User: A loop proline, set among arginine-bearing helices, marks a site on the SnoaL-like domain-containing protein from Xylariaceae.

The target sequence is: MPAPTRTELLEAAKGFCDSFAQKRSLDEILSHFSPGGEAGKEKKNDIIVLEHGLPRLAPFLGREFRGLEGAREYFETVGRYLSYEDMRFVEYVADADGEGEGEGGKVVARGKARFTWTETSQSWDETFVYVLQFDECVKLTRYEVWADSGAAYLAARGELAGAKA

The starting nanobody is: EVQLVESGGGLVQAGGSLRLSCVASGITVSTGLLAWYRQPPGNERDWVATISGDFITYADSVKGRFTVSRDNAKNTLYLQMNSLEPEDTATYYCWDFRNGIWGQGTLVTVSS

Modelled complex:
């Protein structure tokens, strides 16, 4: 099969990012991920989701969530602790030169949102980055997130500026 | 003052089971954002499991073998460890995300 074009990668990345920004169902969000291997062939950890940061700062940081089950767990974990509003993606950069095995290409997306740590009701505005890696069928195999882990840490503790007198 | 005190560690043979306890004071376990971590000898602390309300998540290396539970009347968090392997040898800690507090740990040694 021919490798995905730059346009196909960008369309796939936008589809995934918009599904999350628009708060589509978890099943719809997960439909953007690779369904895994063929029946009888195990690829339990061919999908990797990772939000970078020290694990002790928040429950969703610094550990790999593997497979479709792992991806589901990641979104459920984030949704347990965070809500967001005004999420939008302001820049996409595509690299269609997939030189690794089974790779279809990579897209970097820069997003903005207001996040709230639900339990403390403390909020912050942030700019975050997704690095999205796709297979030859333009399905996600790797979803990495860089976000403001310090703000999340402080919000979880009730210590974010302006929230305490 | 917030305090977490772990107990229940010990020496156990591979394939065995052990239940760890983390008794909390100054916070309410039923509503806390709490975790189990472990530190193998000579290594960094690794995440094991997190609980918040009824939402529980586990590290891949312990899924299906370890279970987190709590007893609200005793304000205690538990870690039930089944099918123990030598690789599970570590000092086990409670962590309170909200207050940034560790317990003092309890040592688990799994022998072959």
């Amino acid at each position: 099969m021919p490798a995905p074009t730059r346009t196909e990668l960008l369309e796939a990345a936008k589809g995934f990012c918009d599904s999350f920004a628009q708060k589509r169902s978890l099943d719809e969000i997960l439909s953007h991920f690779s369904p895994g291997g063929e029946a009888g062939k195990e690829k339990k950890n061919d999908i990797i989701v990772l939000e970078h940061g020290l694990p002790r700062l928040a429950p969703f940081l610094g550990r790999e969530f593997r497979g479709l089950e792992g991806a589901r767990e990641y979104f459920e974990t984030v949704g347990r602790y965070l809500s967001y509003e005004d999420m939008r993606f302001v820049e996409y950069v595509a690299d269609a030169d997939g030189e690794g095995e089974g790779e279809g290409g990579k897209v970097v997306a820069r997003g903005k949102a207001r996040f709230t740590w639900t339990e403390t009701s403390q909020s912050w505005d942030e700019t975050f980055v997704y690095v999205l890696q796709f297979d030859e069928c333009v399905k996600l195999t790797r979803y990495e997130v860089w976000a403001d882990s310090g703000a999340a840490y402080l919000a979880a503790r009730g210590e974010l500026a302006g929230a305490k007198a | 003052e917030v305090q977490l005190v772990e107990s229940g560690g010990g020496l156990v043979q591979a394939g065995g089971s052990l239940r760890l306890s983390c008794v909390a004071s100054g916070i309410t376990v039923s509503t806390g954002l709490l975790a189990w971590y472990r530190q193998p000898p000579g290594n960094e602390r690794d995440w094991v499991a997190t609980i918040s309300g009824d939402f529980i998540t586990y590290a891949d290396s312990v899924k299906g073998r370890f279970t987190v539970s709590r007893d609200n009347a005793k304000n205690t968090l538990y870690l039930q460890m089944n099918s123990l392997e030598p690789e599970d040898t570590a000092t086990y800690y409670c962590w309170d995300f909200r207050n940034g507090i560790w317990g003092q740990g309890t040592l688990v040694t799994v022998s072959s």

How do they meet?

Model: With each chain numbered sequentially, that proline is target Pro59. The binder's CDR3 lies along target Arg56 to Pro59, CDR1 touches Pro59 and Tyr81, and CDR2 faces the helix bearing Glu73, Thr77 and Arg80. All structures and outcomes here come from computation, not from experiment.

User: Binder Ser52 in CDR2 hydrogen-bonds to target Arg80 and rests against Tyr81. What does Ser52→Asp do?

Model: It is predicted to stabilize the complex and is carried forward. Asp52 keeps a backbone hydrogen bond to Arg80, adds a salt bridge to it and hydrogen-bonds to Tyr81, so charge pairing probably helps. Binder Tyr37 and Trp102 also gain contact with target Pro55 and Arg56, respectively.

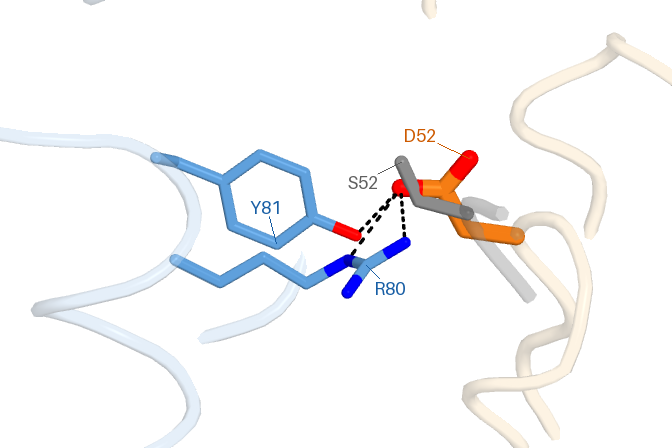
Ser52→Asp beside target Arg80 and Tyr81, with the old side chain gray, the new one orange and target residues blue. Here and below, any dashes link polar atoms that lie close in one sampled model; the text goes by what most predictions agree on, which may be fewer bonds.

User: In CDR3, binder Asn99 has a backbone hydrogen bond to target Arg157. What about Asn99→Tyr?

Model: Predicted affinity falls relative to the best design so far, so Asn99 stays. Tyrosine keeps the same bond, and the contacts do not explain the loss.

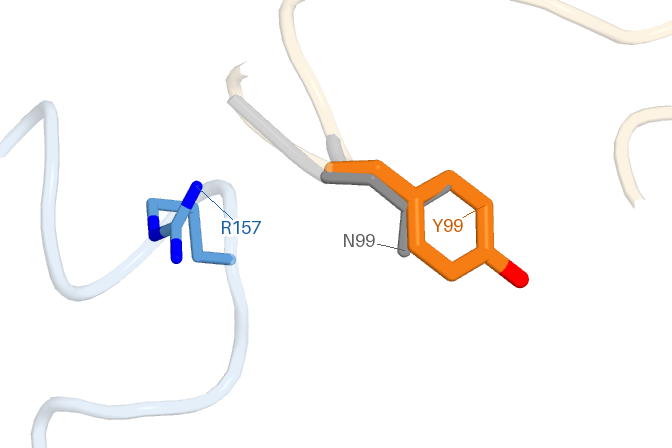
Asn99→Tyr beside target Arg157.

User: Binder Arg98 lies against target Glu119 in a salt bridge. How does Arg98→Ser fare?

Model: It brings a large predicted loss, and Arg98 stays. No reliable binding arrangement emerges, possibly because serine is too short to reach Glu119.

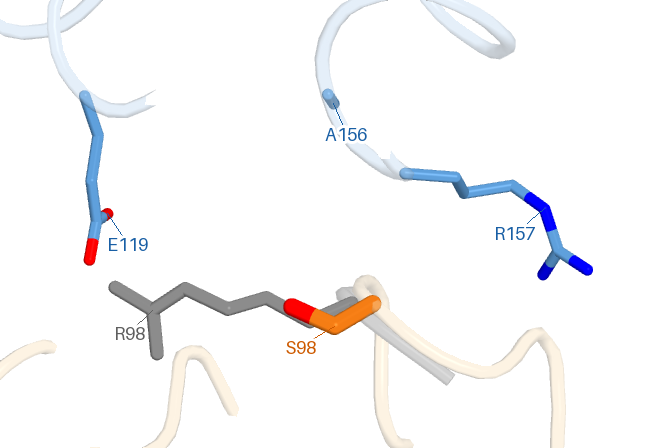
Arg98→Ser with target Glu119, Ala156 and Arg157.

User: Binder Phe97 covers target Arg56, Leu57, Ala58 and Pro59. What follows from Phe97→Gln?

Model: The modelled interaction gets much weaker, and the binder's placement becomes uncertain. A flexible polar amide probably cannot replace a broad ring on this largely nonpolar stretch.

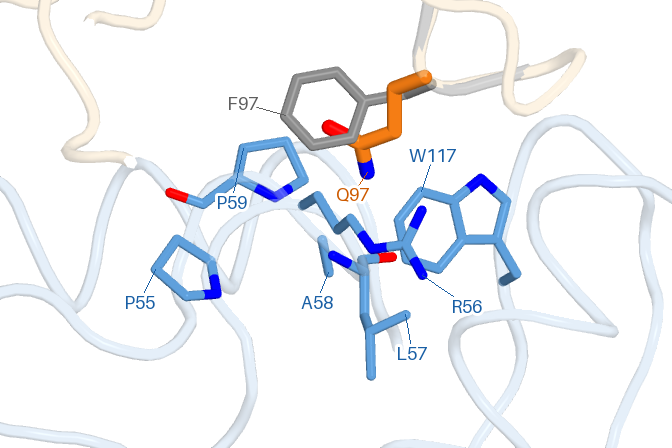
Phe97→Gln, overlaid on the earlier design's pose, with target Pro55 to Pro59.

User: And Phe97→Ile, against the same stretch?

Model: This is predicted to be very damaging, so Phe97 stays. There is no dependable structure to inspect, but hydrophobicity alone seems insufficient: branched isoleucine lacks the ring's reach and flat face.

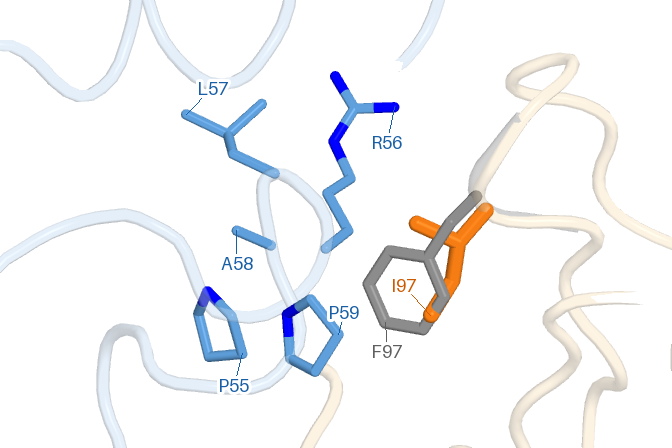
Phe97→Ile, overlaid on the earlier design's pose, with target Pro55 to Pro59.

User: Binder Thr57 in CDR2 touches target Glu73. What happens with Thr57→Gln?

Model: Predicted affinity rises sharply, and the change joins Asp52 in the best design so far. Gln57 still touches Glu73 and now hydrogen-bonds to target Arg63, Glu73 and Thr77. Its longer side chain ends in an amide that both donates and accepts hydrogen bonds, which likely suits this mixed polar patch.

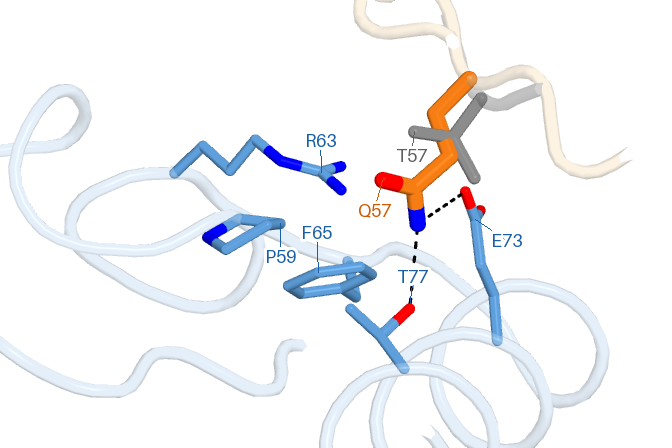
Thr57→Gln with target Arg63, Glu73 and Thr77.

User: Binder Leu33 in CDR1 contacts target Pro59 and Tyr81, while Gln57 makes those hydrogen bonds. What if one step combines Leu33→Phe and Gln57→Lys?

Model: Together they are predicted to destabilize the complex greatly, and neither is kept. The binder has no clear placement. Phenylalanine may crowd its neighbours, and lysine's charged tip cannot accept a hydrogen bond, but this step cannot separate the effects.

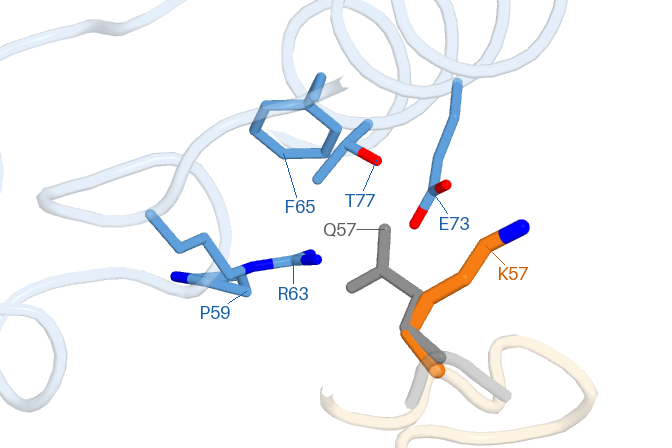
Gln57→Lys with target Arg63, Glu73 and Thr77.

User: Binder Phe55 in CDR2 leans on target Thr77 and Arg80. What does Phe55→Thr give?

Model: A large predicted loss, so Phe55 remains. Threonine only grazes Arg80 and loses Thr77, suggesting that it is too small to cover this face of the helix.

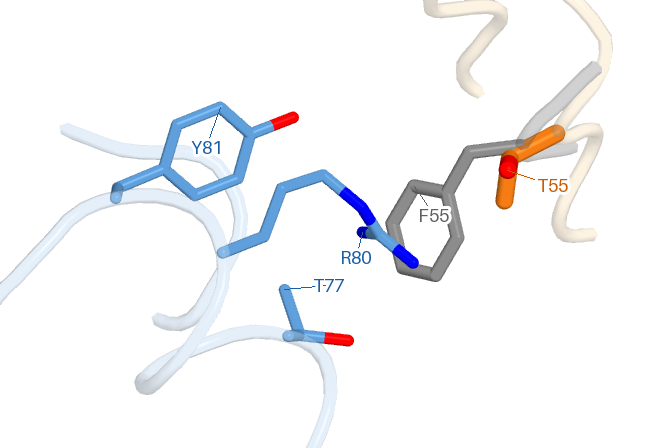
Phe55→Thr with target Thr77, Arg80 and Tyr81.

User: Back at binder Leu33, against target Pro59 and Tyr81, what about Leu33→Tyr alone?

Model: Predicted affinity drops steeply, and leucine is retained. The contacts cannot be read reliably, though a bulky, rigid ring may not fit where leucine does.

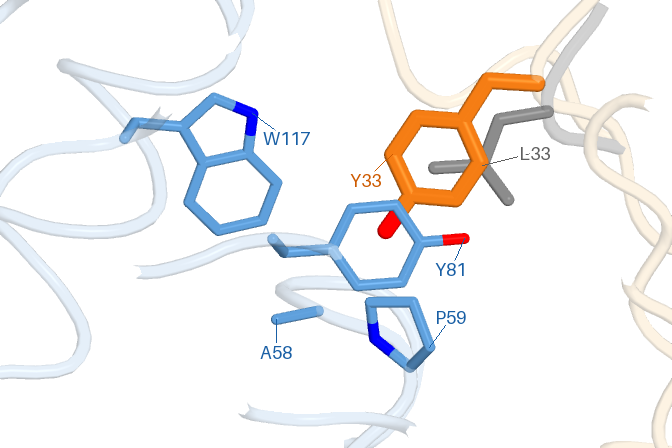
Leu33→Tyr with target Ala58, Pro59, Tyr81 and Trp117.

User: Binder Gly100 in CDR3 only brushes target Arg157. How does Gly100→His compare?

Model: It is predicted to be tolerated, with essentially no difference, and is not adopted. Histidine reaches target Leu57, Tyr153 and Arg157, but the added contact brings no evident benefit.

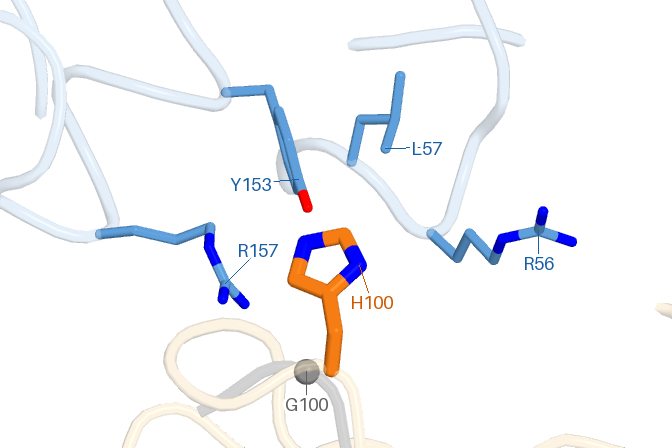
Gly100→His with target Leu57, Tyr153 and Arg157.

User: Binder Phe97 covers target Arg56 to Pro59, and Arg98 pairs with target Glu119. What about Phe97→Tyr together with Arg98→Lys?

Model: The modelled interaction gets stronger, and both changes enter the best design so far. Tyr97 covers the same stretch and Lys98 keeps the salt bridge, preserving the ring and the charge. Such similar contacts do not explain the gain, and neither change can be credited alone.

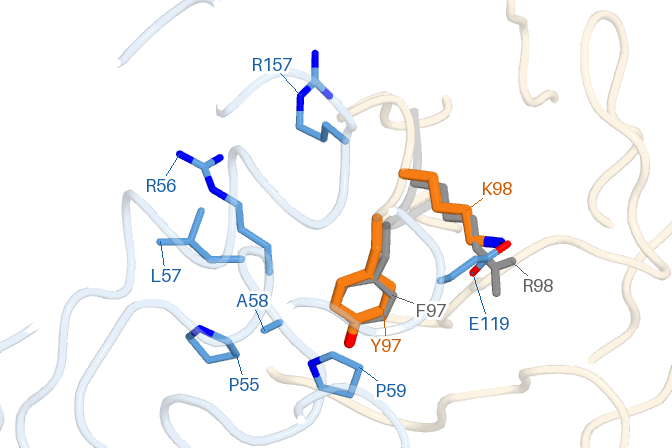
Phe97→Tyr and Arg98→Lys with target Pro55 to Pro59, Glu119 and Arg157.

User: With binder Tyr97 now over target Arg56 to Pro59, what does Tyr97→Arg do?

Model: It is predicted to destabilize the complex severely and is dropped. No trustworthy arrangement results. Losing the ring is a likely cause, and a positive charge near target Arg56 may add to it.

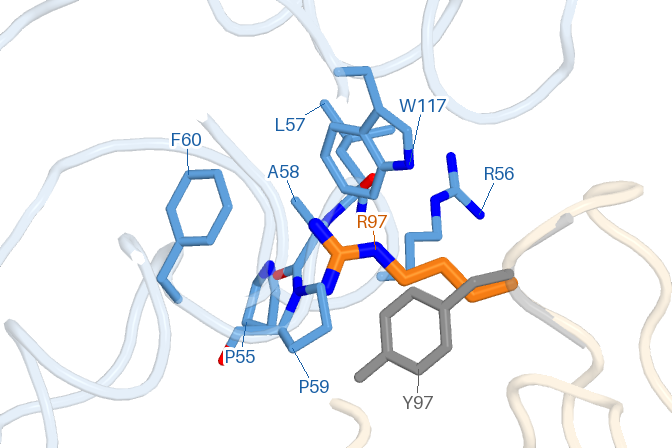
Tyr97→Arg, overlaid on the earlier design's pose, with target Pro55 to Phe60 and Trp117.

User: Binder Phe55 still rests on target Thr77 and Arg80. And Phe55→Arg?

Model: The modelled interaction gets weaker, so phenylalanine stays. Arg55 touches both residues and even hydrogen-bonds to Thr77, but it brings a positive charge close to Arg80. Repulsion plausibly outweighs the new bond.

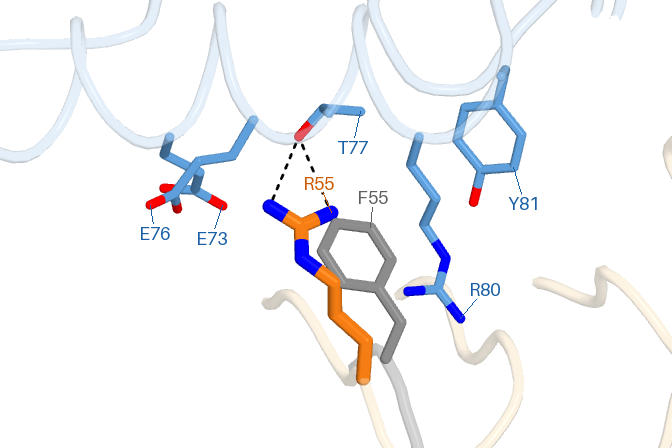
Phe55→Arg with target Glu76, Thr77 and Arg80.

User: Binder Asp52 has a salt bridge to target Arg80 and a hydrogen bond to Tyr81. What comes of Asp52→Ile?

Model: A large predicted loss keeps Asp52 in place. The binding geometry is uncertain, but isoleucine's nonpolar side chain can supply neither interaction, which probably matters.

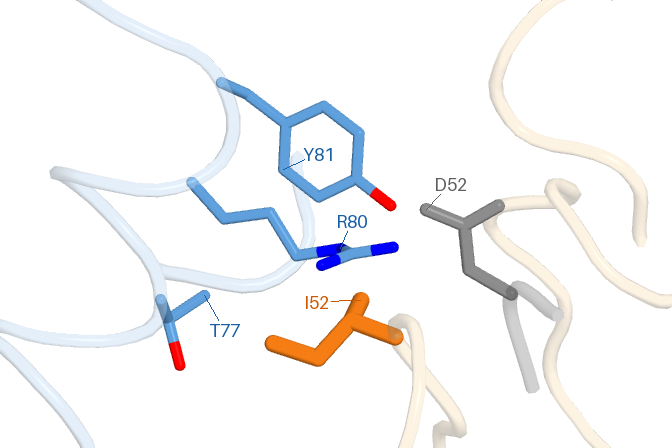
Asp52→Ile with target Thr77, Arg80 and Tyr81.

User: Binder Tyr97 touches target Arg56 as well as Leu57 to Pro59. How about Tyr97→Asp?

Model: Predicted affinity falls a long way, and Tyr97 stays. The variant has no well-defined pose. Any attraction to Arg56 apparently cannot make up for the missing aromatic surface.

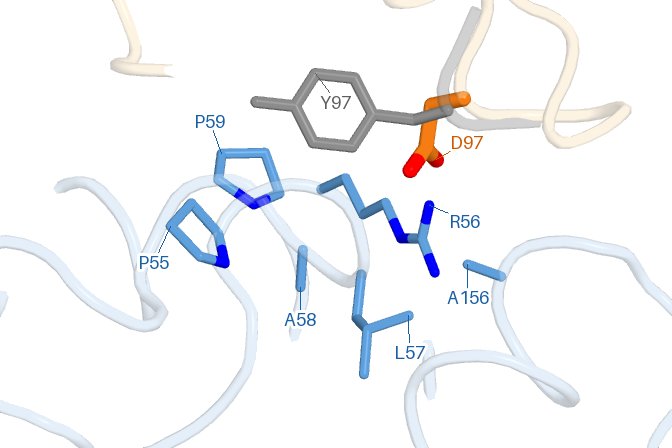
Tyr97→Asp, overlaid on the earlier design's pose, with target Pro55 to Pro59 and Ala156.

User: Binder Lys98 forms a salt bridge with target Glu119. What is the effect of Lys98→Thr?

Model: It is predicted to be damaging and is not kept. Threonine loses Glu119 and makes only glancing contact with target Ala156 and Arg157. Like serine, it seems too short.

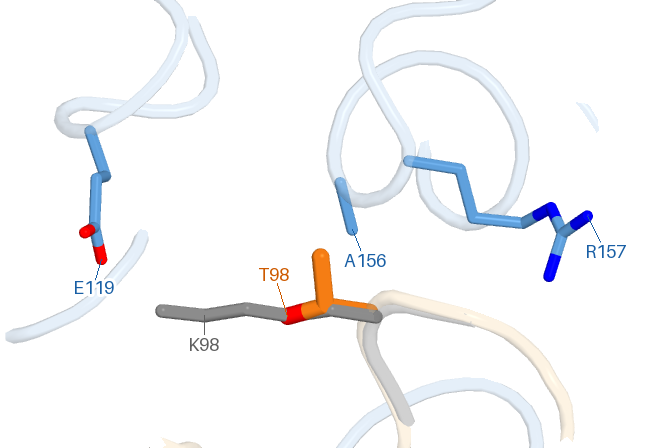
Lys98→Thr with target Glu119, Ala156 and Arg157.

User: And Lys98→Tyr, starting from that same salt bridge?

Model: Predicted affinity is about level, so lysine remains. Tyr98 lies against target Trp117, Glu119 and Ala156. That packing may compensate for the salt bridge, suggesting that a side chain with enough reach need not be charged.

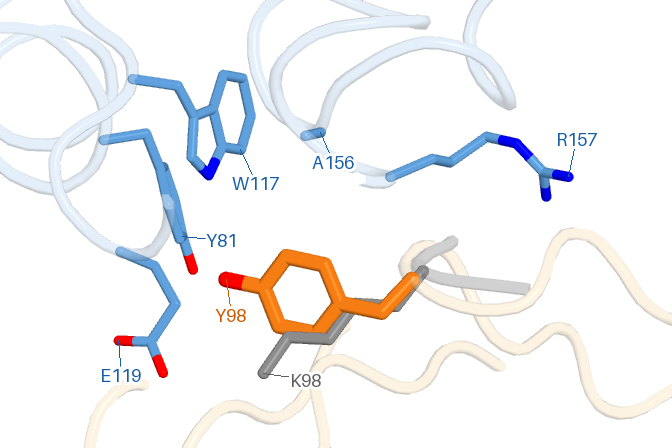
Lys98→Tyr with target Trp117, Glu119 and Ala156.

User: What about Asp52→Leu, where the binder's aspartate bonds to target Arg80 and Tyr81?

Model: The modelled interaction gets far weaker, and Asp52 stays. The binder cannot be placed with confidence. As with isoleucine, a hydrocarbon side chain probably leaves those polar groups without a partner.

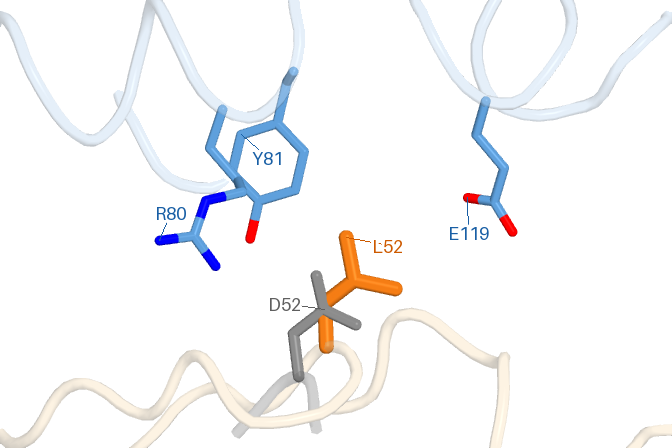
Asp52→Leu with target Arg80, Tyr81 and Glu119.

User: Which design is best overall?

Model: The one carrying Ser52→Asp, Thr57→Gln, Phe97→Tyr and Arg98→Lys. It shows a large predicted gain over the start, with a confidently modelled interface.

Its sequence is: EVQLVESGGGLVQAGGSLRLSCVASGITVSTGLLAWYRQPPGNERDWVATIDGDFIQYADSVKGRFTVSRDNAKNTLYLQMNSLEPEDTATYYCWDYKNGIWGQGTLVTVSS

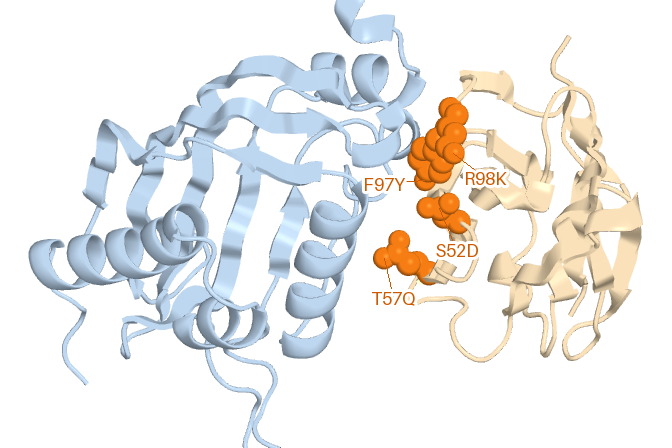
The whole final complex, with the target pale blue, the binder pale orange and side chains that differ from the start as orange spheres.

User: What does this target want from a binder?

Model: The predictions favor an aromatic ring, tyrosine or phenylalanine, at binder position 97 over target Arg56 to Pro59. Beside it, position 98 is best filled by a side chain long enough to reach target Glu119, whether lysine, arginine or tyrosine. In CDR2, they favor Asp52 facing target Arg80 and Tyr81, Phe55 covering target Thr77 and Arg80, and Gln57 linking target Arg63, Glu73 and Thr77.

They also favor keeping binder Leu33 and Asn99 over tyrosine at either position. Binder Tyr37, Trp95 and Trp102 surround target Arg56, and binder Trp47 meets target Arg63, although no step tests these. The predictions argue against nonaromatic residues at 97, short ones at 98, aliphatic ones at 52, and small or positively charged ones at 55.